A helical minibinder against an oyster dynein heavy chain-like protein

A lone tryptophan sits in a largely helical site on dynein heavy chain-like protein MAL7P1.162 isoform X1, from Ostreidae, among methionines, leucines and acidic residues. The binder is an 85-residue miniprotein. All structures here are computed, and every verdict on binding is a prediction from a modeled interface, not a measurement.

Target sequence, possibly a single domain: MMPVLTNEDLDSMKGDIKELKALAAPPQAVKNTMEAVALLLGYSPSQAKNWSFLRQLCNRGSFLNKMQEVQCEEIKMASAKRARSLISPYNQDKIESISKATVQMYNWAEGTLAEVDNYLDARKELLKGSSNKSALKYST

Starting binder: QSSRAKNLKRFSKIFKAMMDIMKEYQAKGKKAKGAQGFVRKRRQIRMRRLYKKLKKLLENGASEATIDAAFDEFEIALETVRKQR

Predicted starting complex, target first:
């Protein structure tokens, strides 16, 4: 079976979240990263732009579970497009130089967007030989 | 030669592919911290959910169209993980 998740995987993210929610006036790179995270989790554009909401989101006990459970095939295309535009000016090294506590959120967002791209590629490849389109959520 | 026998063979192939991916995650050696660990766990949770869904459809005798759709969904999810961009 499936491996059991360890508490150490969760504790690293909880420490970062504690630092992030303490920022009243975040650098733009931090704000952009957390906006991208919220969009990928399915929050509205107006919620994702609101730093006070993002601080409150970090306080929710379900926040990390949502990050673990989001399914790439259910992410809206518009959300993925906006999230990518928000983080595309950065890379891990730039984020780390601005805020070490943001690096894991950035890596999560980048990894999630890569998974969306891979899903679209895999779907396109399978559809070349398949007639069953009702299970797919994205249009191409 | 029955559609059940064909589906059981397809199910076995998908289960093996899922287990190969899990071994690959362990064998990469680079320890994912935080966010990388979350992404890998999310992929495992999705595969477990799709596996359970397909297993229930096979056990309950769902229509061939429904079973084929669930197989396709699982195969897309497996290929998504293998592309690793």
């Amino acid at each position: 079976m499936m491996p059991v998740l360890t508490n150490e995987d969760l504790d690293s993210m909880k420490g970062d979240i504690k630092e992030l929610k303490a920022l009243a006036a975040p650098p733009q790179a931090v704000k952009n990263t957390m906006e991208a995270v919220a969009l990928l989790l399915g929050y509205s554009p107006s919620q994702a732009k609101n730093w006070s909401f993002l601080r409150q989101l970090c306080n929710r006990g379900s926040f990390l579970n949502k990050m673990q459970e989001v399914q790439c095939e259910e992410i809206k295309m518009a959300s993925a497009k906006r999230a990518r535009s928000l983080i595309s000016p950065y890379n891990q090294d730039k984020i780390e130089s601005i805020s070490k506590a943001t690096v894991q959120m950035y890596n999560w967002a980048e990894g999630t967007l890569a998974e969306v791209d891979n899903y679209l590629d895999a779907r396109k490849e399978l559809l070349k030989g398949s007639s069953n389109k009702s299970a797919l959520k994205y249009s191409t | 030669q029955s559609s059940r026998a064909k589906n059981l063979k397809r199910f076995s192939k998908i289960f093996k592919a899922m287990m190969d991916i899990m071994k690959e995650y362990q064998a990469k050696g680079k320890k994912a911290k935080g966010a990388q660990g979350f992404v890998r766990k999310r992929r495992q949770i999705r595969m477990r959910r799709l596996y359970k869904k397909l297993k229930k459809l096979l056990e309950n005798g769902a229509s061939e169209a429904t079973i084929d759709a669930a197989f396709d969904e699982f195969e897309i999810a497996l290929e998504t993980v293998r592309k690793q961009r």

The binder's second helix lies against target Trp108, Met67 and Glu115, and its third against Asn118 through Leu126. Each candidate alters the incumbent, the best design so far, and is compared with it.

The first candidate changes two third-helix residues: Ala69 to His, which has no steady partner, and Thr80 to Phe, which rests against target Asn118 and Tyr119. The pair is predicted to be strongly deleterious, and no reliable bound arrangement emerges. A phenyl ring may crowd the threonine's space, though either substitution could be responsible.

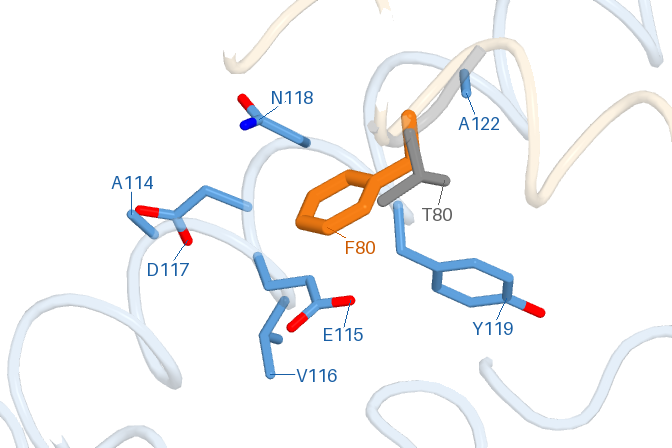
Thr80 to Phe, overlaid on the incumbent's pose near target Asn118 and Tyr119, with the old side chain gray, the new one orange and target residues blue. The close-ups each come from a single predicted structure, whose polar contacts are dashed; the text counts only contacts that most of the models share.

Next come Ile76 to Ala and Arg85 to Phe. The isoleucine lies against target Tyr119, Arg123 and Leu126, while the terminal arginine makes no lasting contact. Together they are predicted to be severely deleterious, leaving the binder's placement uncertain. Alanine probably leaves that hydrophobic patch underfilled.

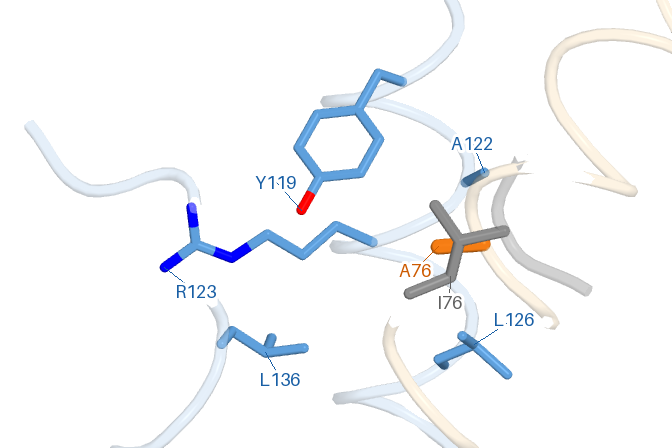
Ile76 to Ala, with target Tyr119, Arg123 and Leu126.

Phe38 to Ile accompanies Gln44 to Ile on the second helix. The phenylalanine occupies a mostly nonpolar pocket of target Leu10, Met13, Leu64, Met67 and Gln68; the glutamine has no regular partner. The prediction is strongly deleterious, with no dependable complex. Short, branched isoleucine may fit the pocket poorly, but its effect is not isolated.

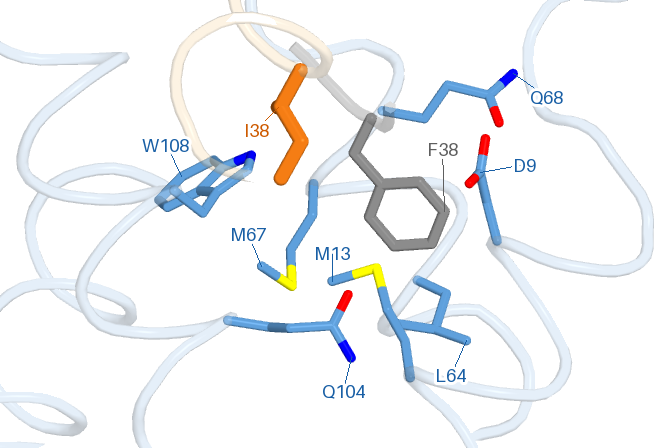
Phe38 to Ile, with target Met13, Leu64, Met67 and Gln68.

Another candidate combines Arg48 to Val, at a second-helix contact with target Met2, and Ala65 to Tyr, at a third-helix position without steady contacts. It is predicted to be highly deleterious and cannot be docked convincingly. Lost reach toward Met2 and the tyrosine's bulk are both possible causes.

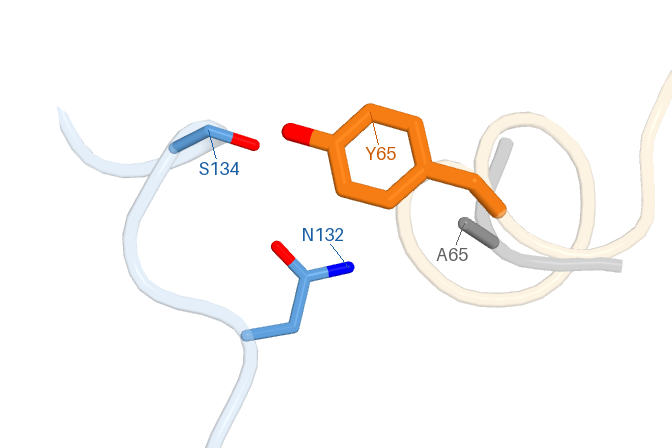
Ala65 to Tyr, overlaid on the incumbent's pose near target Asn132 and Ser134.

Phe38 to Glu, alone, replaces the ring lying among target Met13, Leu64 and Met67. This is predicted to be strongly deleterious, and the binding mode becomes unclear. Burying a carboxylate likely strips away its water without supplying a compensating partner.

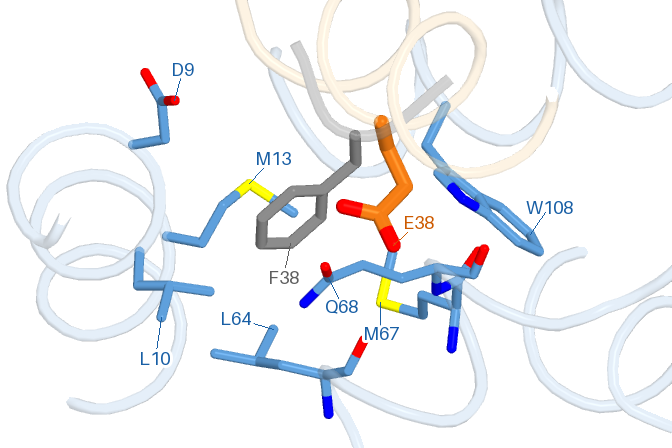
Phe38 to Glu, overlaid on the incumbent's pose among target Leu10, Met13, Leu64 and Met67.

Gln84 to His alters a residue in the binder's tail that only grazes target Asn118. The substitution is predicted to be sharply deleterious, with no trustworthy placement. So faint a contact does not explain the result.

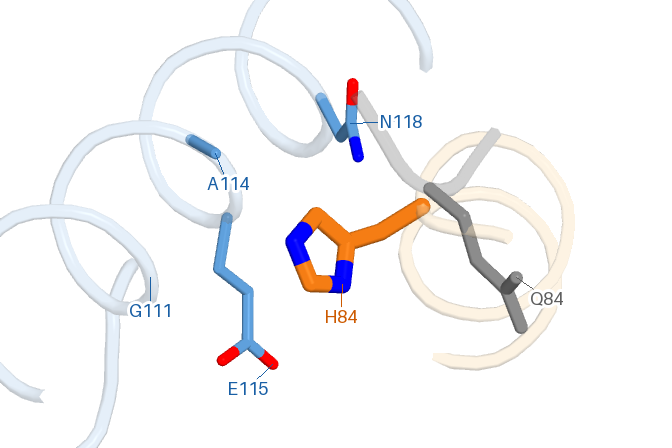
Gln84 to His, with target Glu115 and Asn118.

Glu75 to Lys reverses a third-helix charge that brushes target Leu126. It is predicted to be beneficial and enters the incumbent. The lysine still only brushes Leu126, while binder Arg43 now leans against target Glu115, already its salt-bridge partner. A more positive binder may suit this acidic surface, or the lysine may relieve repulsion along its own helix.

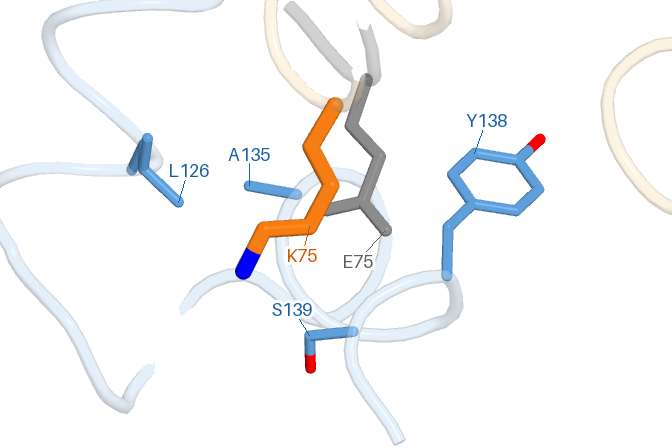
Glu75 to Lys, with target Leu126, Ala135 and Tyr138.

Phe38 to Glu returns in this new background, where the ring touches target Leu5 as well as its earlier pocket. Again it is predicted to be strongly deleterious, without a credible complex. The cost of burying charge apparently persists.

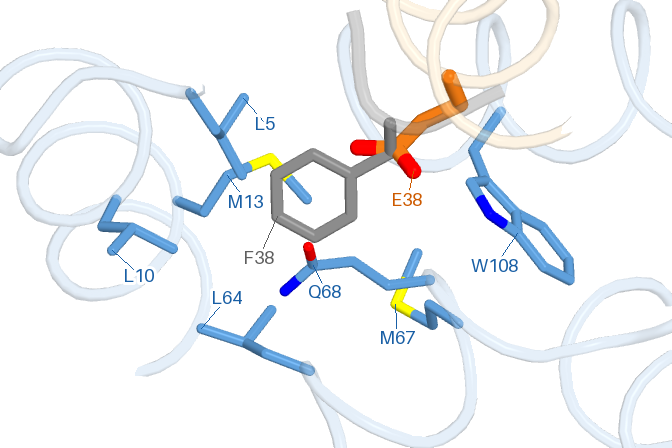
Phe38 to Glu, overlaid on the incumbent's pose near target Leu5, Met13, Leu64 and Met67.

Ile21 to Thr, at a first-helix position without steady target contacts, comes with Asp72 to Ala, where the third helix meets target Leu126. The combination is predicted to be neutral and is not retained. Thr21 remains unengaged, Ala72 touches target Leu136 instead, and binder Arg43 gains a salt bridge to target Glu73. The aspartate seems dispensable.

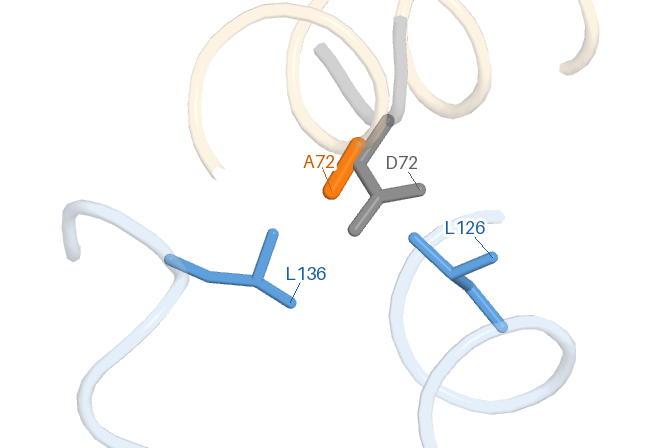
Asp72 to Ala, with target Leu126 and Leu136.

Arg10 to Gln and Lys75 to Val follow. The first-helix arginine has no stable partner, and the lysine skims target Leu126. Their replacement is predicted to be deleterious. Contacts at both positions are unchanged, but binder Ala35 loses its backbone hydrogen bond to target Gln104. Both substitutions remove positive charge, which may weaken attraction to the acidic site.

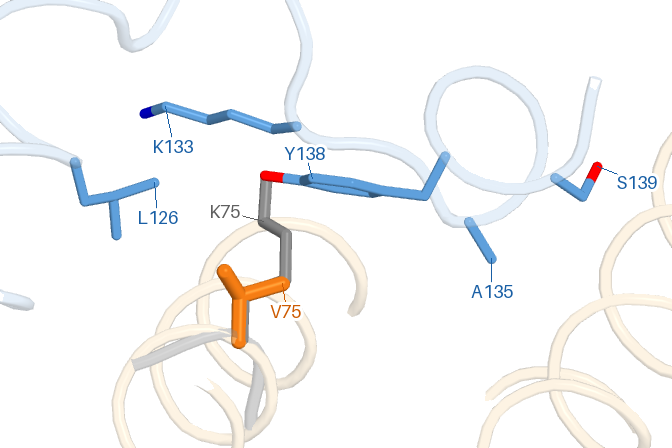
Lys75 to Val, with target Leu126, Ala135 and Tyr138.

On the second helix, Gly37 to Val joins Arg42 to Lys. The glycine just reaches target Leu5. The arginine lies along target Gln68 through Val70, hydrogen-bonds to Thr112 and the backbones of Met67 and Val70, and forms a salt bridge with Glu115. This candidate is predicted to be severely deleterious, and its position on the target is unresolved. Lysine keeps the charge but probably cannot reproduce the guanidinium's spread of hydrogen bonds; valine may also crowd the interface.

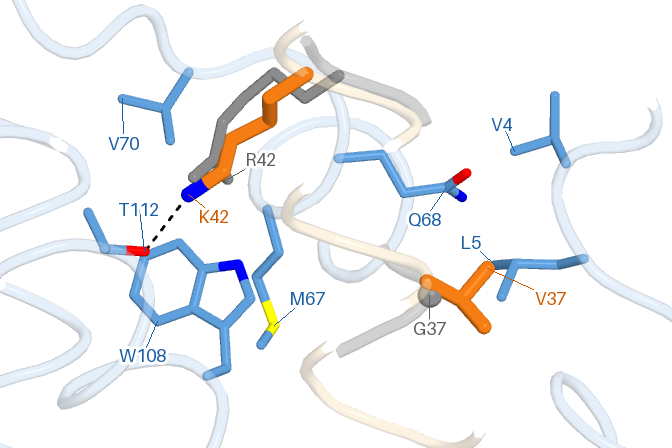
Arg42 to Lys and Gly37 to Val, with target Leu5, Met67, Val70 and Thr112.

Arg42 to Val with Arg48 to Trp alters that same polar network and the contact with target Met2. A strongly deleterious effect is predicted, with no reliable docking. Valine offers neither charge nor side-chain hydrogen bonds, a plausible cause, although the tryptophan may contribute.

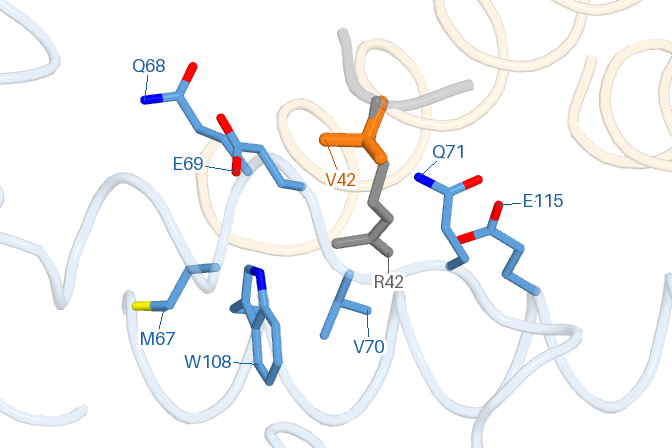
Arg42 to Val, overlaid on the incumbent's pose near target Met67, Val70 and Glu115.

Ile76 to Tyr, at the patch of target Tyr119, Arg123 and Leu126, is paired with Lys83 to Glu. That third-helix lysine lies along target Asn118, Asp121 and Ala122 and forms a salt bridge with Glu125. The pair is predicted to be highly deleterious and yields no convincing complex. Tyrosine may overfill the patch, and glutamate would likely turn attraction into repulsion.

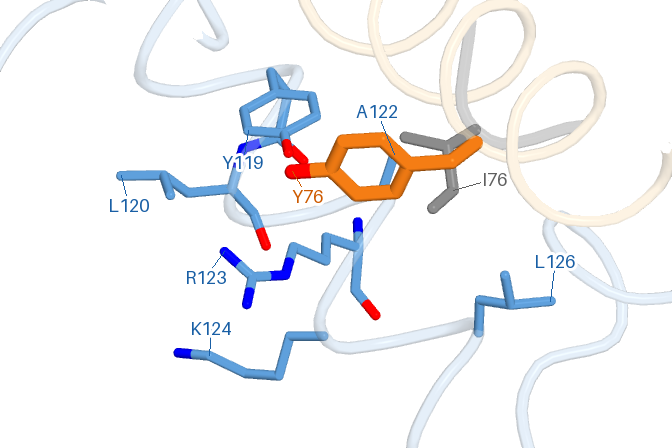
Ile76 to Tyr, overlaid on the incumbent's pose near target Tyr119, Arg123 and Leu126.

Val39 to Leu and Lys41 to Arg lengthen two second-helix side chains. The valine touches target Gly111, and the lysine now only grazes Gln68. Predicted to be beneficial, the pair joins the incumbent. Leu39 reaches target Trp108 as well as Gly111, while Arg41 lies against Leu5 and Gln68 and forms a salt bridge with Asp9. Binder Ile45, Arg46 and Gln84 also gain contacts, though Arg43 lets go of target Glu115. Greater reach probably helps, but the credit cannot be divided.

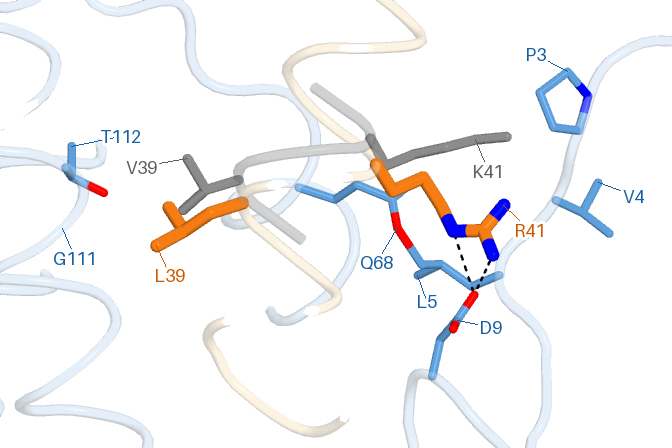
Lys41 to Arg and Val39 to Leu, with target Leu5, Asp9, Gln68 and Gly111.

Arg42 to Leu comes with Gln84 to Lys. The arginine retains its hydrogen bonds and its bridge to target Glu115; the glutamine now touches Glu115 and hydrogen-bonds to Asn118. The outcome is predicted to be strongly deleterious, with the bound arrangement in doubt. Leucine cannot supply the arginine's polar bonds, but position 84 has also proved sensitive alone, so either could matter.

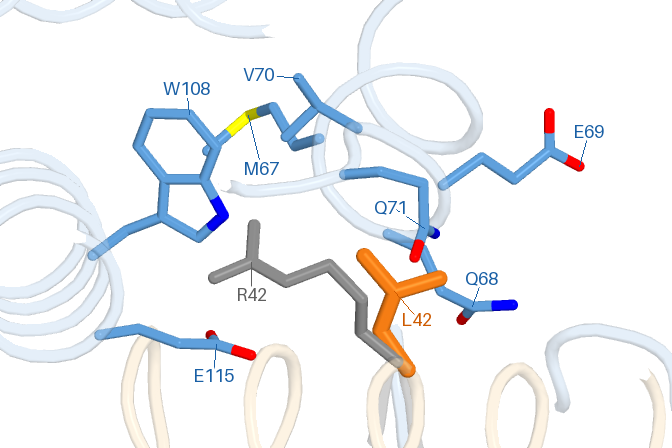
Arg42 to Leu, overlaid on the incumbent's pose near target Met67, Val70 and Glu115.

Phe38 to Met, in the pocket of target Leu10, Met13, Leu64, Met67 and Gln68, accompanies Glu64 to Gln, at a third-helix position with no steady partner. This candidate is predicted to be beneficial and becomes the incumbent. Met38 keeps the pocket contacts except Leu10, and Gln64 stays unengaged. Binder Gln44 gains target Leu5, while Arg42 loses its hydrogen bond to Val70. Flexible, unbranched methionine may conform to the pocket, or removing a negative charge may account for the gain.

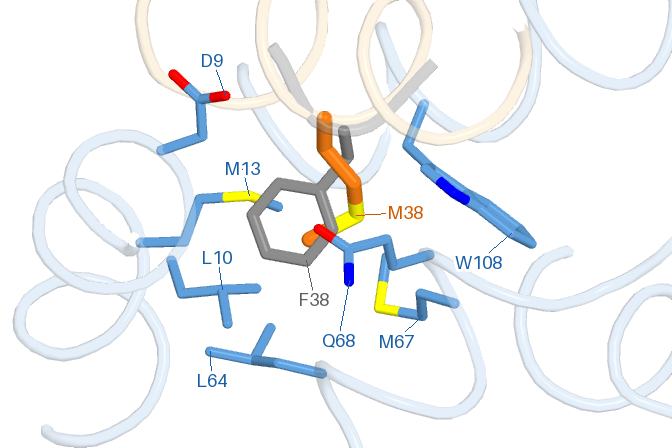
Phe38 to Met, with target Met13, Leu64, Met67 and Gln68.

The best design overall carries Phe38 to Met, Val39 to Leu, Lys41 to Arg, Glu64 to Gln and Glu75 to Lys. It has a confidently modeled interface and is predicted to be far better than the start.

Final binder: QSSRAKNLKRFSKIFKAMMDIMKEYQAKGKKAKGAQGMLRRRRQIRMRRLYKKLKKLLENGASQATIDAAFDEFKIALETVRKQR

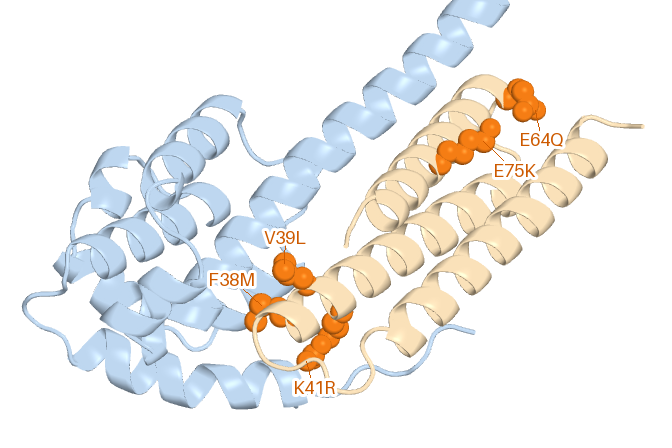
The final complex, with the target pale blue, the binder pale orange and side chains that differ from the start as orange spheres.

The predictions favor a binder whose second helix places methionine or phenylalanine at 38 among target Met13, Leu64 and Met67, with Ala35 and Leu39 against Trp108. They favor arginine at 41 beside target Leu5 and Gln68, and at 42 to link the Met67 backbone, Thr112 and Glu115. On the third helix, they favor medium-sized Ile76 and Thr80 against target Tyr119, Lys83 opposite Glu125, and lysine over glutamate at 75.

The clearest things to avoid are glutamate at 38 and histidine at 84, each predicted to be deleterious alone. Replacing Arg42, resizing Ile76 or Thr80, and removing positive charge also look unfavorable, though that evidence comes from paired substitutions.